The target is a DUF3489 domain-containing protein from Rhodobacterales.

Target sequence: MTDQPTAKLTSDPAQQRSARPIPKPKTEMLRKLLTRRTGATVVQIQKQLGWQPHTIRAAISRLRSSGVPVELDRSGRVARYRIVPGEGQ

Starting minibinder sequence: SKAGLSAEEELSEALAPVMALVFKRLAKKGKENYSEKFLNLVNNVLAKRFKKLMKKNKKRAKGMSNAEFVESMSKKEMEELVDAVAKEVLAQ

Here is the predicted structure of the unmutated complex.
Amino acid sequence: MTDQPTAKLTSDPAQQRSARPIPKPKTEMLRKLLTRRTGATVVQIQKQLGWQPHTIRAAISRLRSSGVPVELDRSGRVARYRIVPGEGQ
Amino acid sequence: SKAGLSAEEELSEALAPVMALVFKRLAKKGKENYSEKFLNLVNNVLAKRFKKLMKKNKKRAKGMSNAEFVESMSKKEMEELVDAVAKEVLAQ
Repeated sequence: MTDQPTAKLTSDPAQQRSARPIPKPKTEMLRKLLTRRTGATVVQIQKQLGWQPHTIRAAISRLRSSGVPVELDRSGRVARYRIVPGEGQ
Repeated sequence: SKAGLSAEEELSEALAPVMALVFKRLAKKGKENYSEKFLNLVNNVLAKRFKKLMKKNKKRAKGMSNAEFVESMSKKEMEELVDAVAKEVLAQ
């Protein structure tokens, strides 16, 4: 059909299901929560994402590995993760 | 300051820079899976291997917090830990 050299399976429903995009909404939700001026506590992030606390922290480390400057602010009663504004974004 | 961290939270924060390096290594090896299960696996393997590393360096680690020990690690020690974690995770 197409001039593309790929002679693989076409866009029938079974092939579309196997080639669907990998969902990333929870990672995007995490990034948005951390961009807020006050950031988010682990409990707030857990409520939104449904992940265990250590999963949340690993995901934050994943963001850091991609260059996102996430810090842990311990100045209040409960620690909050927050993306530091104005850095390399 | 009032913000307290549990022992698990303190360990997780101490290991944050190491975990970031592990994810960079995994991405370099073509791993793009960010599932909750994969994130848990990376966390558990790193925590396990770091605990073993501290036990093997017990005299050096005496009197150090987890964060202080990480800060004291040489570049070679860090790379060895990061490589070992990435290798074990990819072997799953």

All structures and effects on binding described here are computational predictions, not measurements.

## Design 1: K24R

K24R, in helix 1 of the binder, is predicted to be neutral. Both lysine and arginine rest against the target's S65, so exchanging one long, positive side chain for another leaves the contact as it was. The starting sequence remains the template, the best design so far, on which each mutation is made and judged.

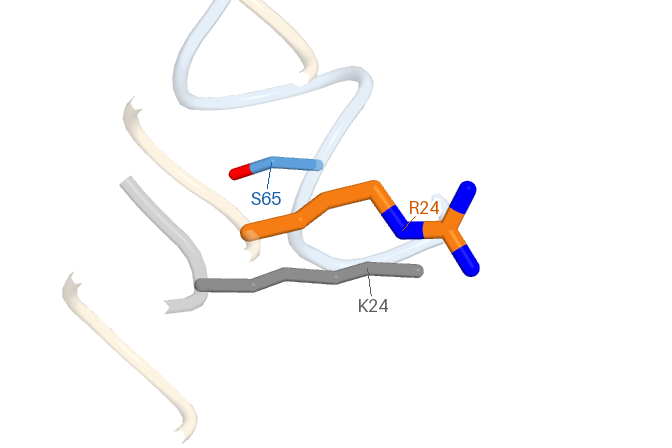
K24R beside target S65, with the old side chain in gray, the new one in orange and the target in blue. Only one of the repeated predictions is pictured each time, with dashes for its possible hydrogen bonds; the discussion ignores those that don't recur across predictions.

## Design 2: E13K

With E13K in helix 1, the design is predicted to bind far worse. The original glutamate lies against target strand residues L72 and Y81 and hydrogen-bonds to the latter. The model cannot place the variant reliably, but the charge reversal plausibly causes repulsion from nearby target arginines such as R57 and R74.

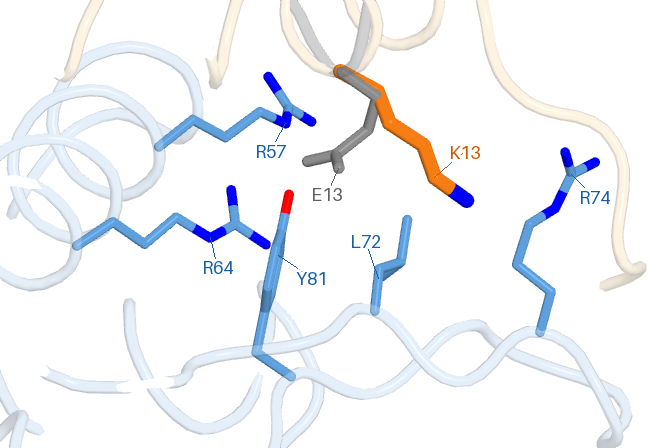
E13K overlaid on the template's pose, with target R57, R64, L72, R74 and Y81.

## Design 3: E36W

The helix 2 mutation E36W is predicted to be strongly deleterious. In the template, E36 sits against the target's W51 and T55. No dependable binding mode emerges with tryptophan, whose rigid ring system may be too bulky for a site that accommodates a flexible acid.

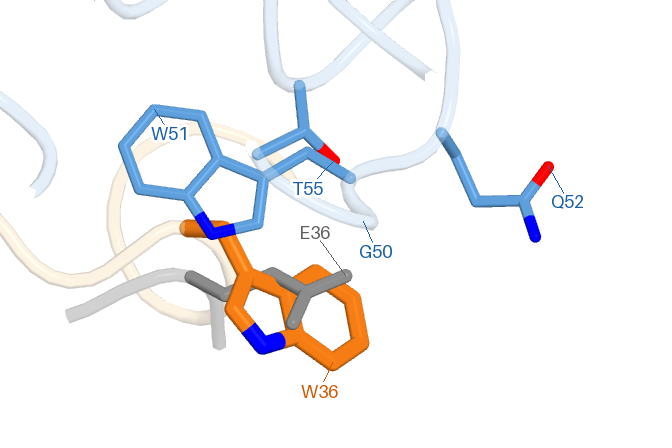
E36W superimposed on the template's pose, near target G50, W51, Q52 and T55.

## Design 4: Y34F

Y34F, in the loop preceding helix 2, makes the design less likely to bind, by the model. The tyrosine leans on the target's R62 and hydrogen-bonds to it. Phenylalanine keeps the ring without the hydroxyl, which suggests that a polar group is useful here, although the variant's placement is too uncertain to reveal its contacts.

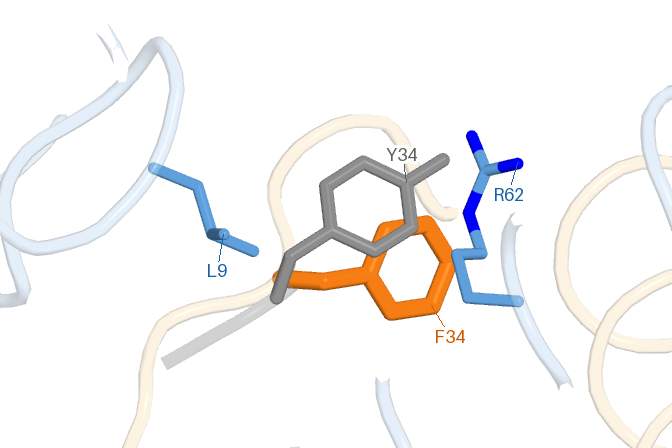
Y34F with target L9 and R62.

## Design 5: S12E

S12E in helix 1 is predicted to be tolerated, with no clear benefit. Serine touches the target's R57, while glutamate forms a salt bridge with it and also reaches target H54. Elsewhere, binder Y34 loses its hydrogen bond to target R62. The changes may offset each other, and the template keeps S12.

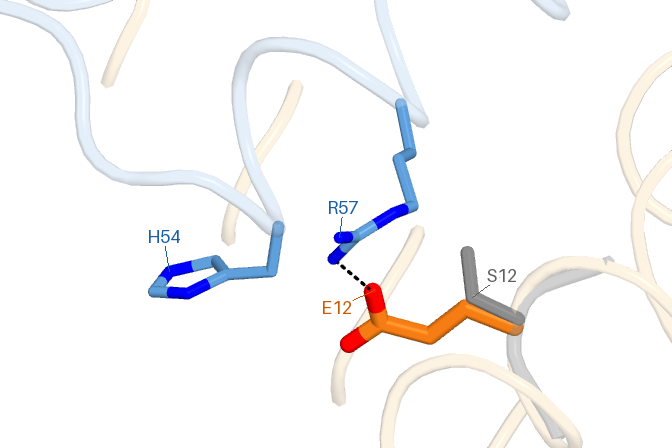
S12E alongside target H54 and R57.

## Design 6: E9W

A large predicted loss follows from E9W in helix 1. E9 lies against the target's R57 and forms a salt bridge with it, a pairing that tryptophan cannot make. The variant has no trustworthy modelled position, so the missing charge and the added bulk are both possible causes.

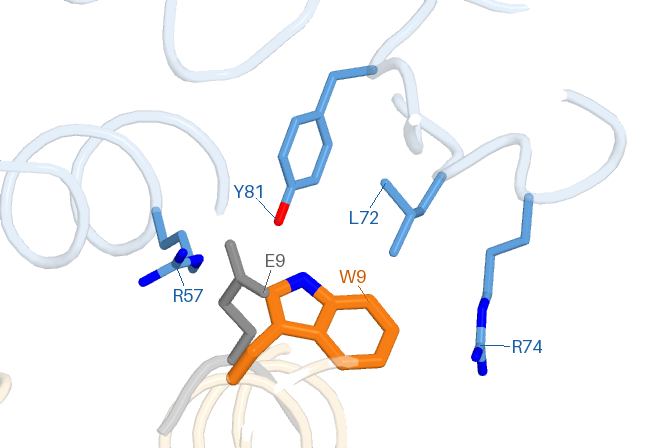
E9W overlaid on the template's pose, with target R57, L72, R74 and Y81.

## Design 7: N40E

N40E, in helix 2, is predicted to be beneficial. Asparagine hydrogen-bonds to the target's H54 and T55, whereas glutamate here keeps only the bond to H54. Binder E36 gains a hydrogen bond to target W51, but binder Y34 loses its bond to target R62, and binder L39 parts from target T55.

These contacts do not readily explain the gain, though added negative charge may suit such an arginine-rich surface. The Y34 hydrogen bond also appears dispensable, so its loss alone is unlikely to explain Y34F. N40E enters the template.

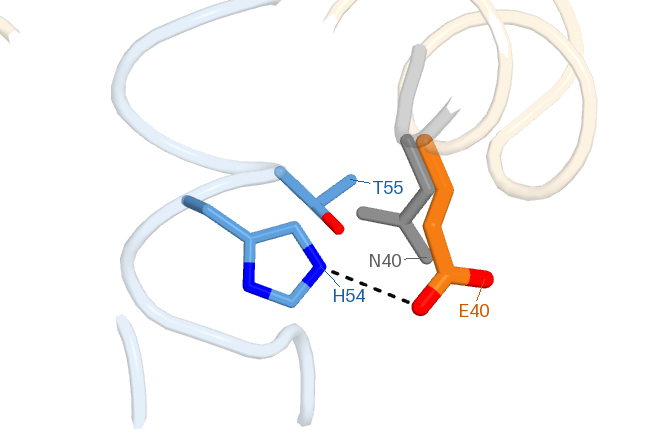
N40E next to target H54 and T55.

## Design 8: Y34E

The design carrying the loop mutation Y34E is predicted to bind better. Where tyrosine now merely touches the target's R62, glutamate adds a salt bridge to it and a hydrogen bond to target T27. Binder E32 also pairs with R62, and binder L39 regains contact with target T55. Taken with Y34F, this suggests that charge and polarity serve the position better than an aromatic ring. Y34E is carried forward.

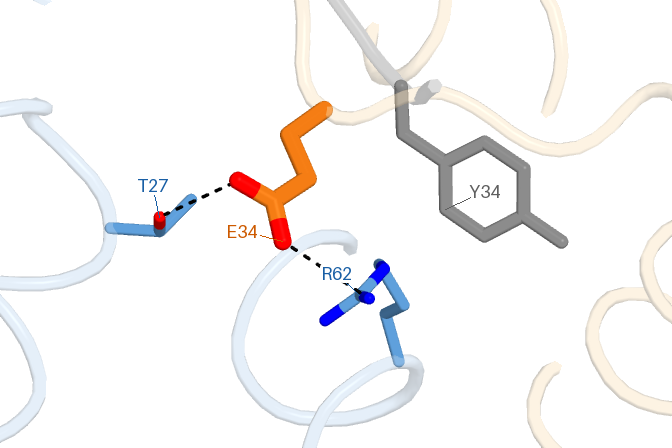
Y34E with target T27 and R62.

## Design 9: K2D

K2D, in the binder's N-terminal loop, is predicted to be damaging. K2 rests against the target's R74 in this template, while aspartate makes no lasting contact. The shorter side chain may simply lack the reach, and negative charge evidently does not help everywhere near the target's arginines.

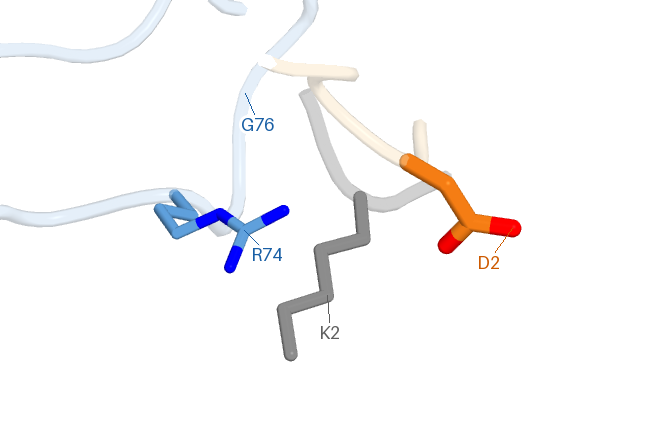
K2D near target R74 and G76.

## Design 10: E36Q

In helix 2, E36Q gives a predicted loss. Glutamine preserves the contact with the target's W51, although binder E32 no longer lies against target R62. Because the two side chains are almost the same size, the result points to a role for the negative charge, which E36W also removed.

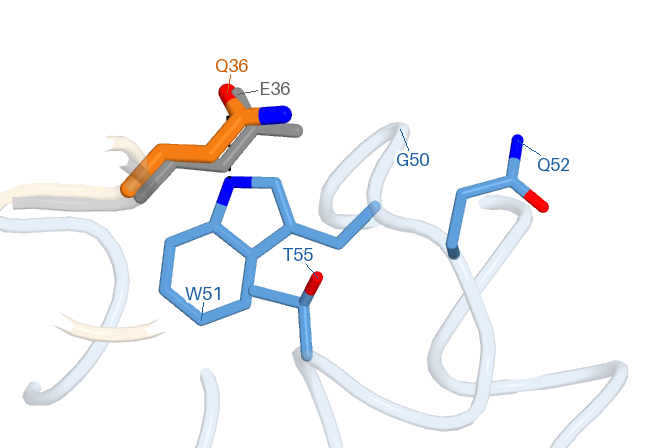
E36Q beside target G50, W51, Q52 and T55.

## Design 11: A3D

Predicted binding is essentially unchanged by A3D in the N-terminal loop. Alanine makes backbone hydrogen bonds to the target's R74 and G76 and touches its R74, V78 and A79. Aspartate holds none of these steadily. Binder L5 also loses contact with target L72 and R74, as does binder E13 with target Y81. The contacts do not explain why this costs so little, and the template retains A3.

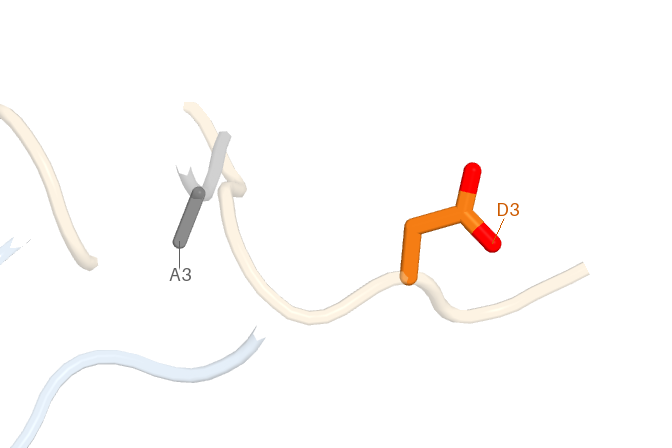
A3D, with the earlier binder superimposed on the variant's pose.

## Design 12: L39I

L39I in helix 2 is predicted to be deleterious. Leucine nestles among the target's W51, T55, A58 and A59, and isoleucine trades W51 for R62. Binder N33 gains a backbone hydrogen bond to target R62 and binder N43 meets target A58, while binder E32 stops resting on R62. Isoleucine branches closer to the backbone, so its shape probably fits less well despite similar hydrophobicity.

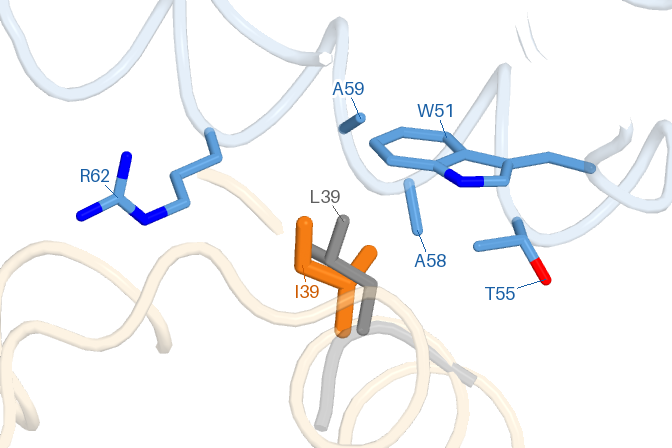
L39I among target W51, T55, A58, A59 and R62.

## Design 13: L5K

By the model, L5K in the N-terminal loop leaves the design much less likely to bind. Leucine contacts the target's L72 and R74, whereas the lysine variant cannot be positioned with confidence. Since A3D removes the same L5 contacts at little cost, introducing a positive charge near R74 is a likelier cause than lost packing alone.

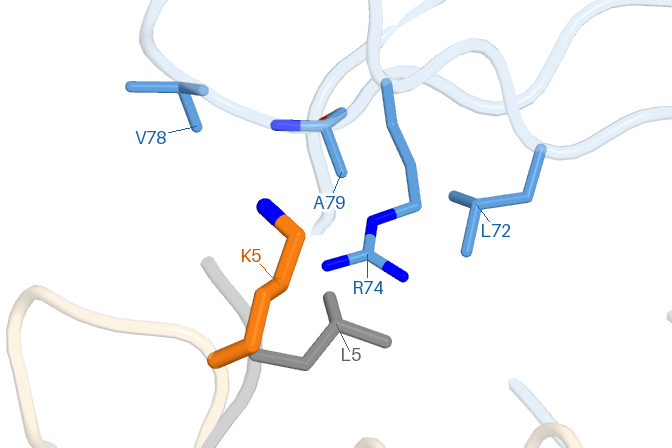
L5K overlaid on the template's pose, with target L72, R74, V78 and A79.

## Design 14: N43Y

N43Y in helix 2 brings a predicted gain. Both residues contact the target's H54, but tyrosine offers the histidine ring a broader surface. Binder S12 now touches H54 too, and binder E13 gains contact with target R57 and a salt bridge to target R74, which binder A3 releases. The benefit could come from the aromatic contact, these wider adjustments or both. N43Y joins the template.

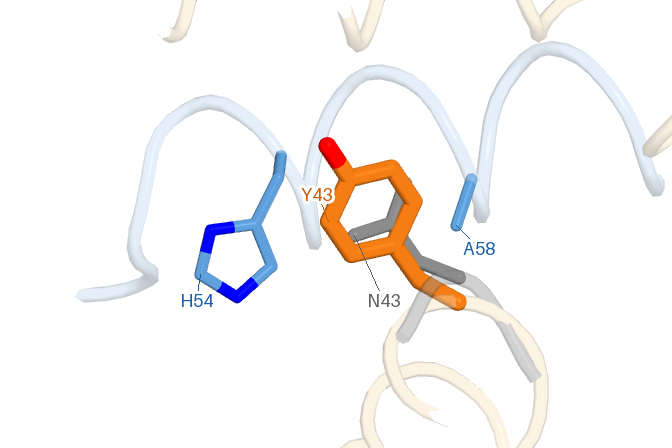
N43Y with target H54 and A58.

## Design 15: A16V

The helix 1 mutation A16V is predicted to be advantageous. Valine keeps alanine's backbone hydrogen bond to the target's S61 and additionally reaches its R57. Binder E9 and E13 gain contacts with target P53 and L72, respectively. The larger nonpolar side chain plausibly fills spare room and seats the helix more snugly, and this design becomes the template.

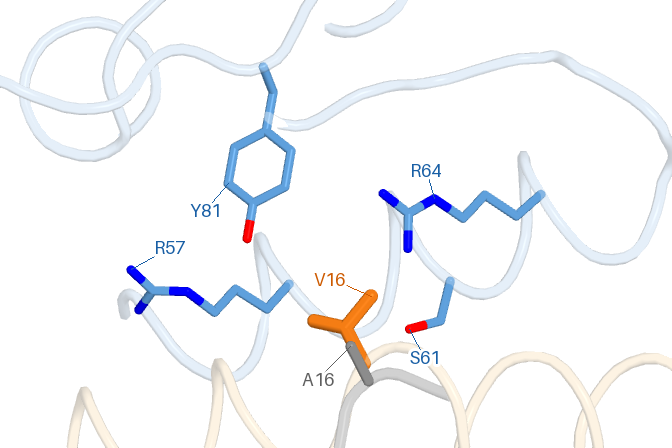
A16V near target R57, S61, R64 and Y81.

## Design 16: F23I

With F23I in helix 1, the design is predicted to bind much worse. Phenylalanine covers the target's A58, S61 and R62, while isoleucine exchanges A58 for S65. Binder V16, M19 and E36 pick up contacts, but binder E9 loses its salt bridge to target R57, and binder E34 and L39 no longer lie against target T27 and W51, respectively. Such widespread changes suggest that the flat ring helps set the position of both helices.

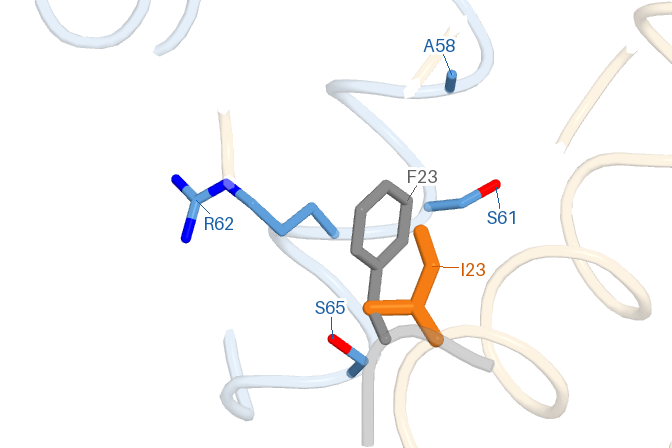
F23I beside target A58, S61, R62 and S65.

## Design 17: E13W

E13W, also in helix 1, is predicted to be highly damaging. In this template, glutamate forms salt bridges with the target's R57 and R74 and touches its L72. Tryptophan retains only a contact with R57, and although binder L39 reaches target R62, binder E9 loses target P53. Together with E13K, this implies that the position depends on a negative charge.

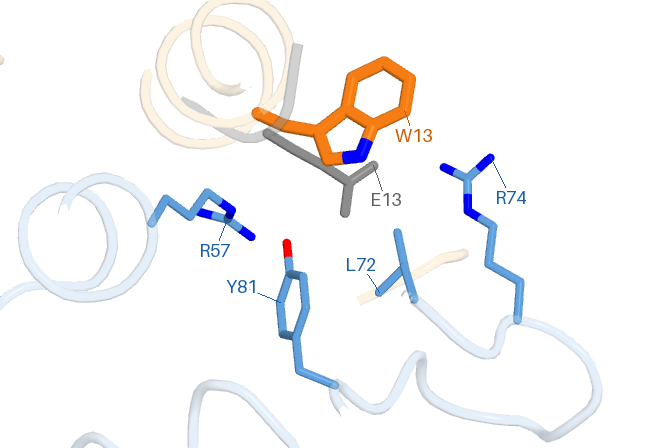
E13W with target R57, L72, R74 and Y81.

## Design 18: K2N

K2N in the N-terminal loop is predicted to be neutral. Neither lysine nor asparagine holds a persistent target contact, and the template keeps K2. The contrast with K2D may reflect the different charge or the different template, since K2 still touched target R74 in that comparison.

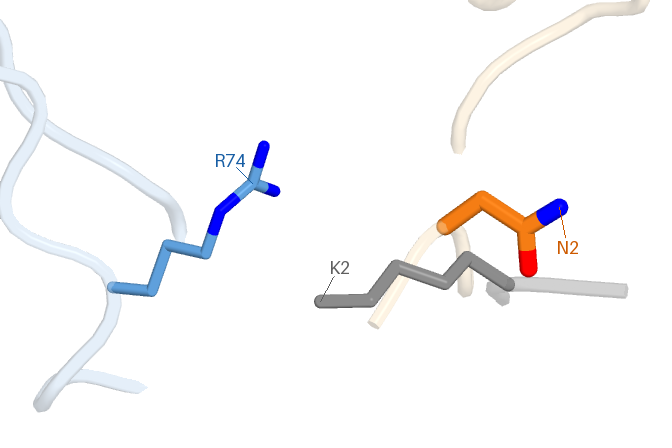
K2N near target R74.

## What the target favors

The best design combines A16V, Y34E, N40E and N43Y. It is predicted to bind far better than the starting sequence, and its interface is modelled with confidence.

Its sequence is: SKAGLSAEEELSEALVPVMALVFKRLAKKGKENESEKFLELVYNVLAKRFKKLMKKNKKRAKGMSNAEFVESMSKKEMEELVDAVAKEVLAQ

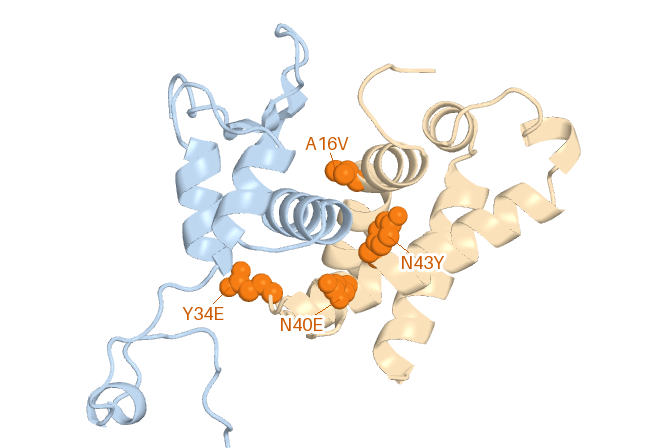
The final complex, with the target in pale blue, the binder in pale orange and side chains that differ from the start as orange spheres.

The predictions favor acidic side chains placed within reach of the target's arginines. Binder E9 pairs with target R57, E13 with target R57 and R74, and E34 with target R62. Glutamate is also preferred to an amide at binder positions 36 and 40, which in the final model hydrogen-bond to target W51 and T55, respectively.

Among these charges, the model favors nonpolar and aromatic residues of particular shapes: valine at binder position 16 against target R57, phenylalanine at 23 over target A58, S61 and R62, leucine at 39 reaching target W51, and tyrosine at 43 beside target H54.

The changes to avoid, according to the predictions, are lysine at binder position 5 or 13, tryptophan at 9, 13 or 36, isoleucine at 23 or 39, phenylalanine at 34, glutamine at 36 and aspartate at 2. Binder positions 3, 12 and 24 appear more permissive, although each is sampled with only one substitution.